# A minibinder for bacterial damage-inducible protein DinB

The target is the bacterial damage-inducible protein DinB.

Target sequence: MTKSLLADAFEHHNWATLRLLDVCRELSPAQLTTNVPGTYGSIIDTLRHLVGGDASYLEVLSGGRSAPIDEEGMELGELRAVIERLSPGWTSLLAEDLDPDVVVVRRRDDGSEGHAPRGIRIAQALHHGTDHRSQICTALTSLGMEPPEIDVWAFGEAHGRLREVPPSA

Starting binder sequence: MPNLTFDERRRQIIIRAYRAVRERFPGDLELQGQVRRRLRSIDEGEWHAQARKLLRRVFGDDYEALL

All structures and outcomes here are computed predictions, and none has been tested by experiment.

## Helix 2 and the loop after it

Step 1 puts leucine in place of binder Gln34, which rests against target Gly41, and alanine in place of Ser41, which touches target Tyr40 and hydrogen-bonds through its backbone to His49. The predicted effect on binding, judged against the running best (the starting design), is a reduction. The variant cannot be placed reliably on the target, so lost polar groups are only a possible cause.

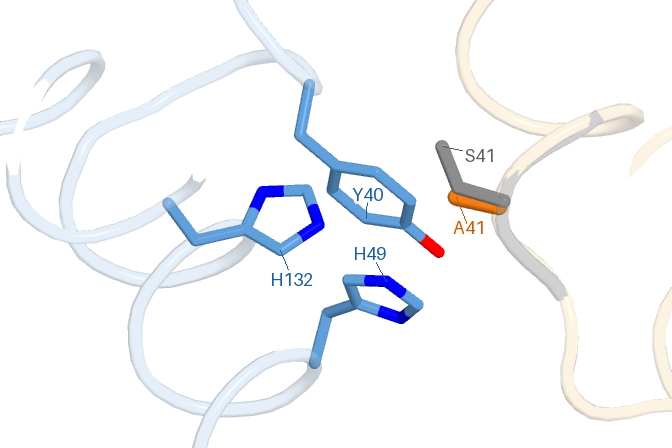
Alanine in place of Ser41, overlaid on the earlier pose near target Tyr40, His49 and His132, with the old side chain gray, the new one orange and target residues blue. Each close-up shows one of several predicted models, with close polar atoms joined by dashes; only those that persist from model to model count as bonds in the text.

Step 2 puts aspartate in place of binder Glu30, glutamate in place of Asp43 and aspartate in place of Glu46. The old residues respectively touch target Pro37, hydrogen-bond to Ser56 and graze Asp109. Carrying these swaps, the binder is predicted to bind worse than the running best. Its pose is uncertain, but every charge is preserved, which suggests that side-chain length matters at one or more of these sites.

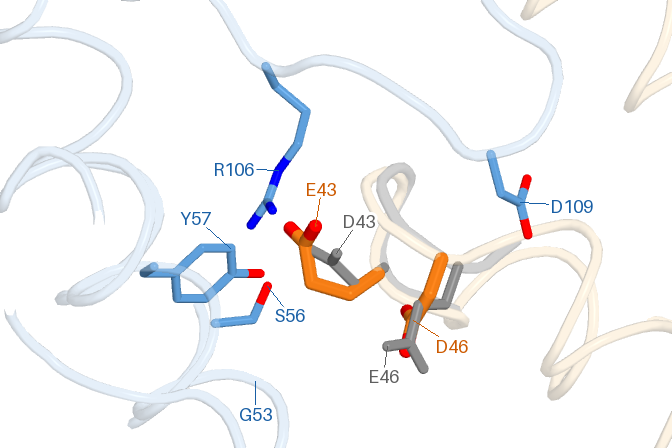
Glutamate in place of Asp43 and aspartate in place of Glu46, with target Ser56, Tyr57, Arg106 and Asp109.

## Helix 3 and its surroundings

Step 3 puts tyrosine in place of binder Phe6, valine in place of Ala49 and glutamate in place of Lys53. The old residues respectively lie against target Arg108, make a backbone hydrogen bond to Asp109 and form a salt bridge with Glu72. Carrying these swaps, the binder forms a modelled interaction weaker than that of the running best. No dependable pose emerges, though repulsion from target Glu72 could contribute.

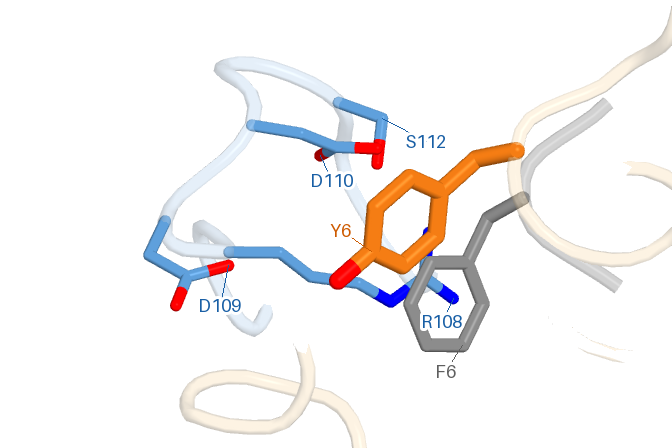
Tyrosine in place of Phe6, overlaid on the earlier pose near target Arg108, Asp109, Asp110 and Ser112.

Step 4 puts glutamate in place of binder Asn3, aspartate in place of His48 and arginine in place of Ala49. Asn3 has no lasting target contact, His48 and Ala49 both hydrogen-bond to target Asp109, and His48 also touches Asp110. It seems from the prediction that these swaps, placed in the running best, are unfavorable to binding. The geometry is unresolved, but a carboxylate beside two target aspartates, or arginine's bulk, may be to blame.

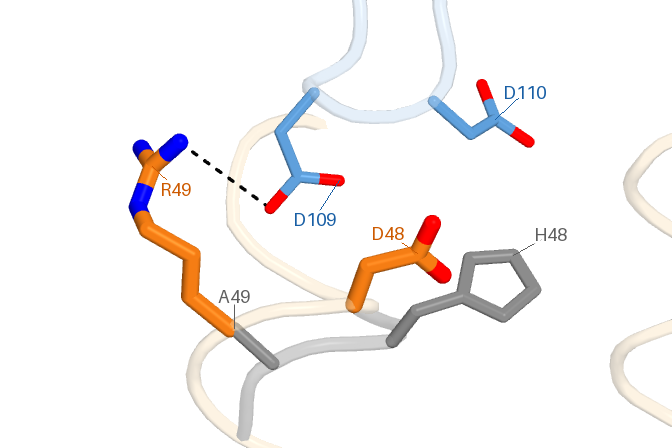
Aspartate in place of His48 and arginine in place of Ala49, with target Asp109 and Asp110.

Step 5 puts glutamate in place of binder Asn3, glutamine in place of Arg19 and phenylalanine in place of His48. Only His48 has steady contacts, with target Asp109 and Asp110. The binder bearing these swaps is expected to stick about as well as the running best, and they are not kept. Although the pose is unclear, the result hints that histidine is dispensable and that Glu3 alone does not explain step 4.

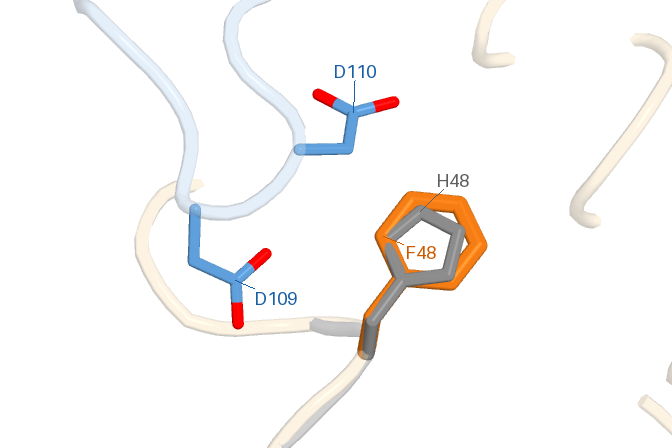
Phenylalanine in place of His48, with target Asp109 and Asp110.

Step 6 puts glutamine in place of binder Lys53, the partner of target Glu72. The computed effect on binding, judged against the running best, is a reduction. There is no reliable pose, but the lone swap suggests that the positive charge helps the starting design.

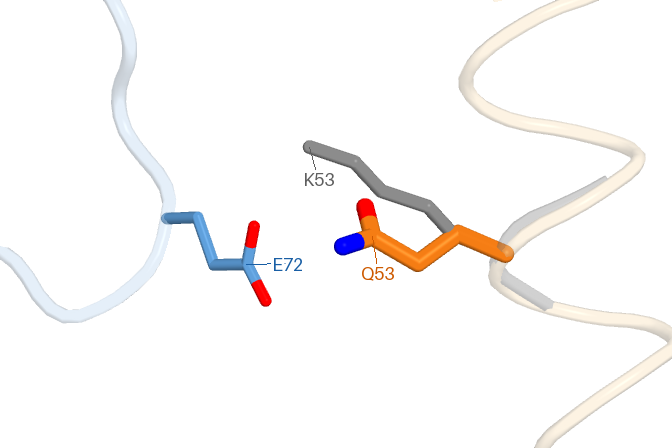
Glutamine in place of Lys53, overlaid on the earlier pose near target Glu72.

## The connecting loop and its flanking helices

Step 7 puts glycine in place of both binder Glu44 and Ala49. Glu44 lies against target Arg106 and Arg108 and forms salt bridges with Arg108 and Arg121, while Ala49's backbone bonds to Asp109. Carrying both glycines, the binder is predicted to bind worse than the running best. Its placement is uncertain; losing the acid or loosening the backbone could each be costly.

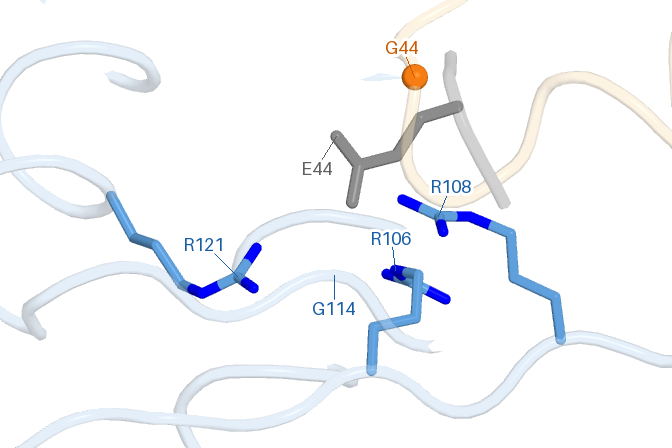
Glycine in place of Glu44, with target Arg106, Arg108, Gly114 and Arg121.

Step 8 puts tryptophan in place of binder Glu44, amid the target's arginines, and alanine in place of Gly45, whose backbone hydrogen-bonds to that of target Asp109. With these swaps, the binder forms a predicted interaction weaker than that of the running best. No trustworthy pose results, but tryptophan cannot make salt bridges, and alanine may strain the loop.

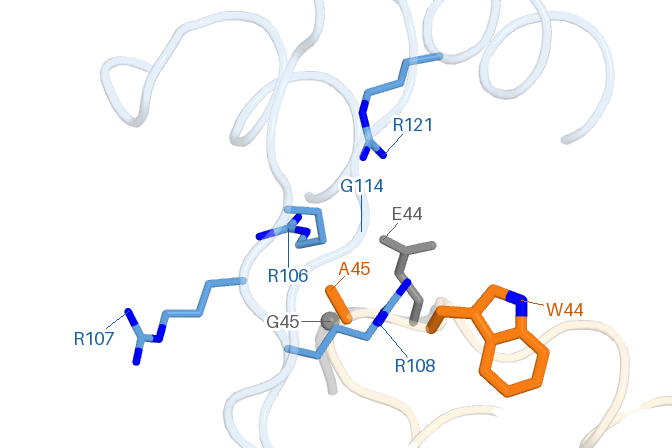
Tryptophan in place of Glu44 and alanine in place of Gly45, overlaid on the earlier pose near target Arg106, Arg108 and Arg121.

Step 9 puts leucine in place of binder Phe6, asparagine in place of Arg38 and arginine in place of Asp43. Phe6 touches target Arg108, Arg38 lies along Tyr40 and pairs with Asp45, and Asp43 bonds to Ser56. These swaps, placed in the running best, seem unfavorable to predicted binding. With the pose unsettled, the removed charge, the reversed charge and the missing ring all remain suspects.

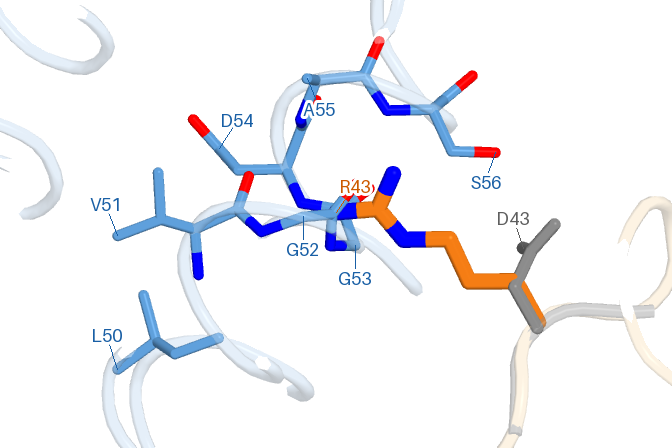
Arginine in place of Asp43, overlaid on the earlier pose near the target stretch from Leu50 to Ser56.

Step 10 puts alanine in place of binder Ser41, next to target Tyr40 and His49, and glutamate in place of Lys53, opposite target Glu72. The binder bearing this pair is expected to stick worse than the running best. It has no clear pose. Losing the lysine could suffice, as in step 6, so alanine's share is unknown.

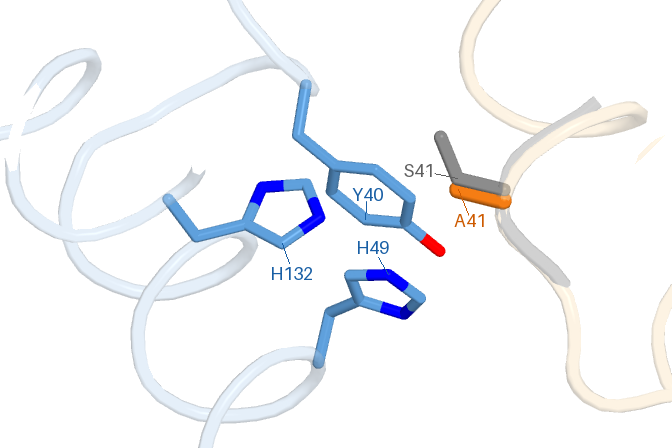
Alanine in place of Ser41, overlaid on the earlier pose near target Tyr40, His49 and His132.

Step 11 puts lysine in place of binder Arg38, which contacts target Tyr40 and Asp45. The predicted effect on binding, judged against the running best, is roughly neutral, and arginine stays. The pose is uncertain, but another long, positive side chain could plausibly serve the same partners.

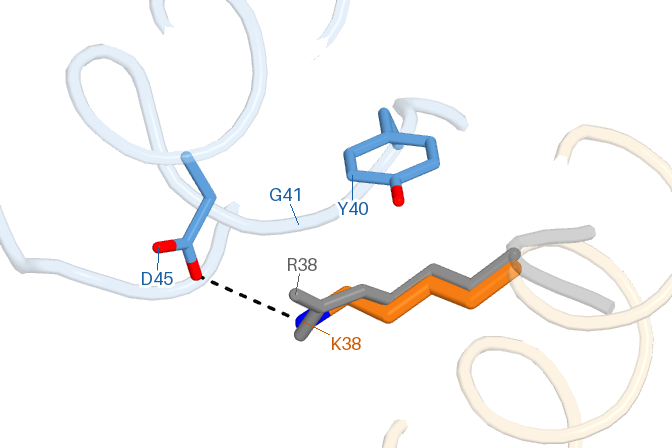
Lysine in place of Arg38, with target Tyr40, Gly41 and Asp45.

Step 12 puts asparagine in place of binder Glu30, arginine in place of Glu44 and lysine in place of Arg57. Glu30 touches target Pro37, Glu44 pairs with Arg108 and Arg121, and Arg57 has no regular partner. Carrying these swaps, the binder is computed to bind worse than the running best. Its position is unresolved, though an arginine facing target arginines would probably be repelled.

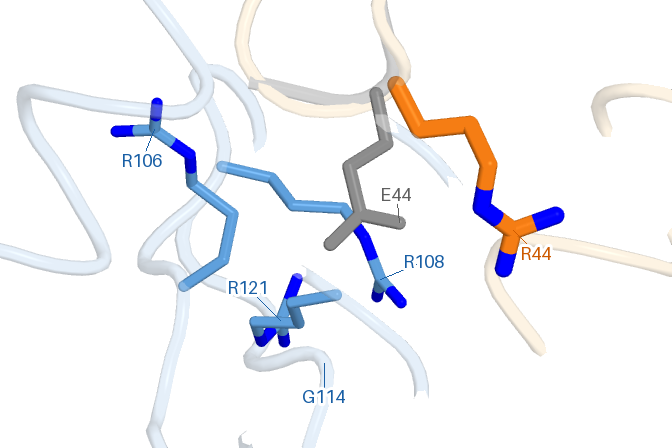
Arginine in place of Glu44, overlaid on the earlier pose near target Arg106, Arg108, Gly114 and Arg121.

Step 13 puts leucine in place of binder Ile13, alanine in place of Ile15 and aspartate in place of Glu44. Neither isoleucine steadily touches the target, whereas Glu44 reaches its arginines. This binder forms a modelled interaction weaker than that of the running best. Without a firm pose, either aspartate's shorter reach or disturbed packing around helix 1 could explain it.

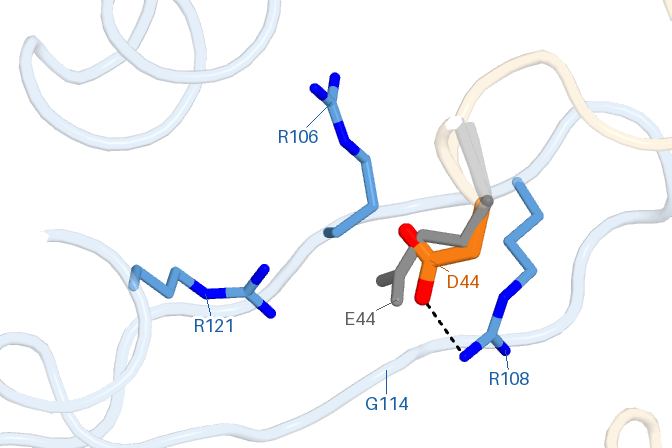
Aspartate in place of Glu44, with target Arg106, Arg108, Gly114 and Arg121.

Step 14 puts lysine in place of binder Gly45, the backbone partner of target Asp109. It seems that this swap, placed in the running best, is unfavorable to predicted binding. No reliable pose is found. Together with step 8, it suggests that the loop needs glycine's small size or backbone freedom.

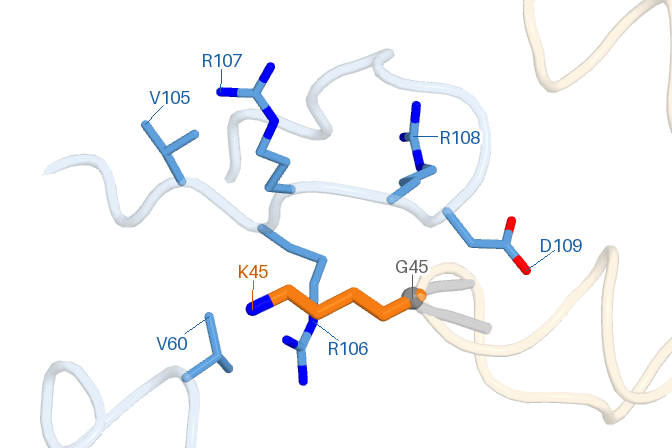
Lysine in place of Gly45, overlaid on the earlier pose near target Val60 and Val105 through Asp109.

## The helices facing the target's loops

Step 15 puts valine in place of binder Glu30, which touches target Pro37, and threonine in place of His48, which bonds to target Asp109 and touches Asp110. The binder bearing these swaps is predicted to stick far better than the running best, and takes its place.

Val30 rests against target Asn35 and Pro37. Thr48 keeps the hydrogen bonds to Asp109 but gives up Asp110. Binder Arg37 shifts its hydrogen bond from the backbone of target Thr39 to that of Gly38 and gains contact with Tyr40 and Gln135. Nonpolar valine probably suits the proline ring better than glutamate, aspartate or asparagine, while threonine offers a compact hydrogen-bond donor. Neither swap is tested alone, so the credit cannot be divided.

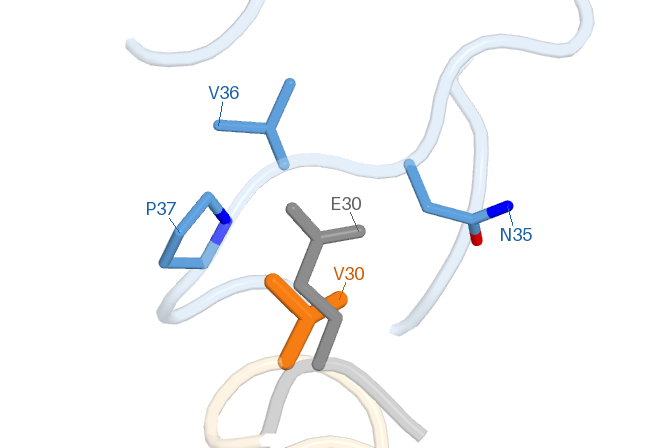
Valine in place of Glu30, with target Asn35, Val36 and Pro37.

Step 16 puts glutamine in place of binder Arg37, which now bonds to the backbone of target Gly38, touches Thr39, Tyr40 and Gln135, and forms a salt bridge with Asp131. The predicted effect on binding, judged against the running best, is an improvement, and the swap is carried forward.

Gln37 keeps the Gly38 bond, nestles against target Gly38 and Thr39, and hydrogen-bonds to Gln135. Binder Leu29 also comes to touch target Pro37. The smaller amide may let helix 2 settle more snugly, outweighing the lost salt bridge.

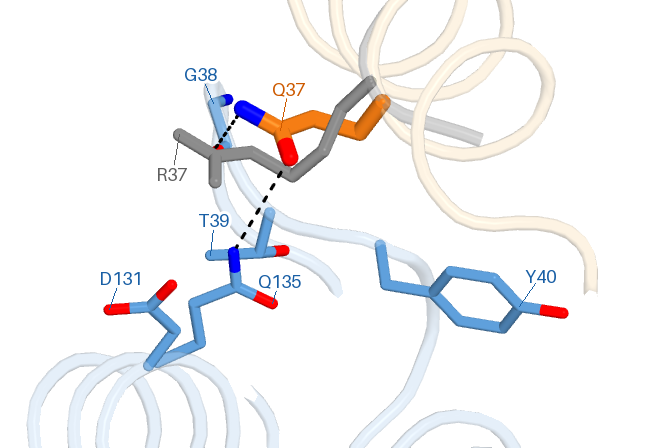
Glutamine in place of Arg37, with target Gly38, Thr39, Tyr40, Asp131 and Gln135.

Step 17 puts glycine in place of binder Asn3, phenylalanine in place of Asp7 and leucine in place of Tyr18, none of which has a lasting target contact. Carrying these swaps, the binder is predicted to bind better than the running best, and all are kept.

Phe7 only brushes target Arg108, while Gly3 and Leu18 still lack steady partners. Binder Ser41 gains a hydrogen bond to target His49 and loses contact with Tyr40. These small shifts do not clearly explain the gain.

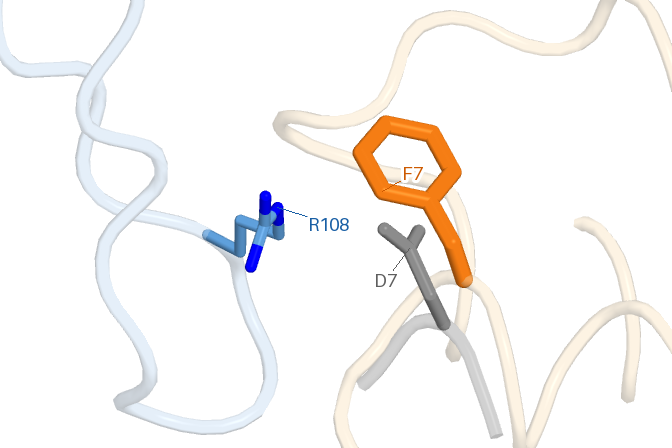
Phenylalanine in place of Asp7, with target Arg108.

## The interface as a whole

The best design overall combines the swaps of steps 15, 16 and 17. It is predicted to bind far better than the start, with a confidently modelled interface.

Final binder sequence: MPGLTFFERRRQIIIRALRAVRERFPGDLVLQGQVRQRLRSIDEGEWTAQARKLLRRVFGDDYEALL

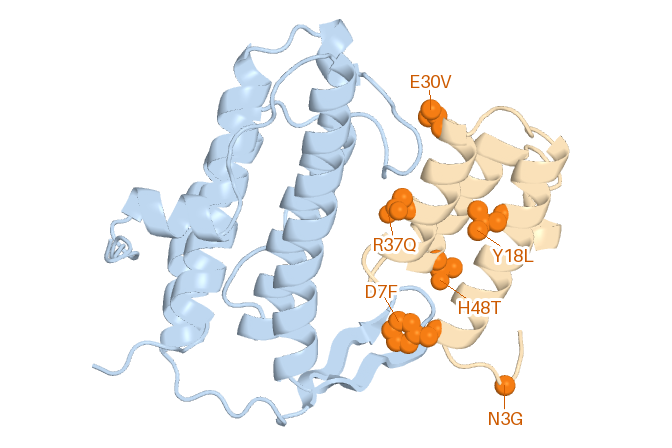
The final complex, with the target pale blue, the binder pale orange and side chains that differ from the start as orange spheres.

Along the target loop from Asn35 to Gly41, the predictions favor nonpolar binder residues at 29 and 30 against Pro37, and glutamine over arginine at 37, bonding to Gly38 and Gln135. Binder position 38 suits a long, positive side chain facing target Tyr40 and Asp45. Binder Gln34 and Ser41 supply hydrogen bonds to target Asn35 and His49, though neither is tested alone.

At the target's arginine cluster, the predictions favor keeping the binder's acidic loop, with Asp43 reaching Ser56 and Arg106, and Glu44 reaching Arg108 and Arg121. Binder Phe6 also lies against target Arg108. Target Asp109 is held by binder Gly45, Thr48 and Ala49, largely through their backbones, so small residues appear to suit this spot, while binder Arg9 pairs with target Asp110. Binder Lys53 helps the starting design, although its bridge to target Glu72 is not among the final contacts.

The predictions argue against adding a side chain at binder position 45 or removing the positive charge at 53. Less firmly, since these swaps come only in groups, they discourage replacing binder Asp43, Glu44 or Ala49, or putting an acid at 48 beside the target's aspartates.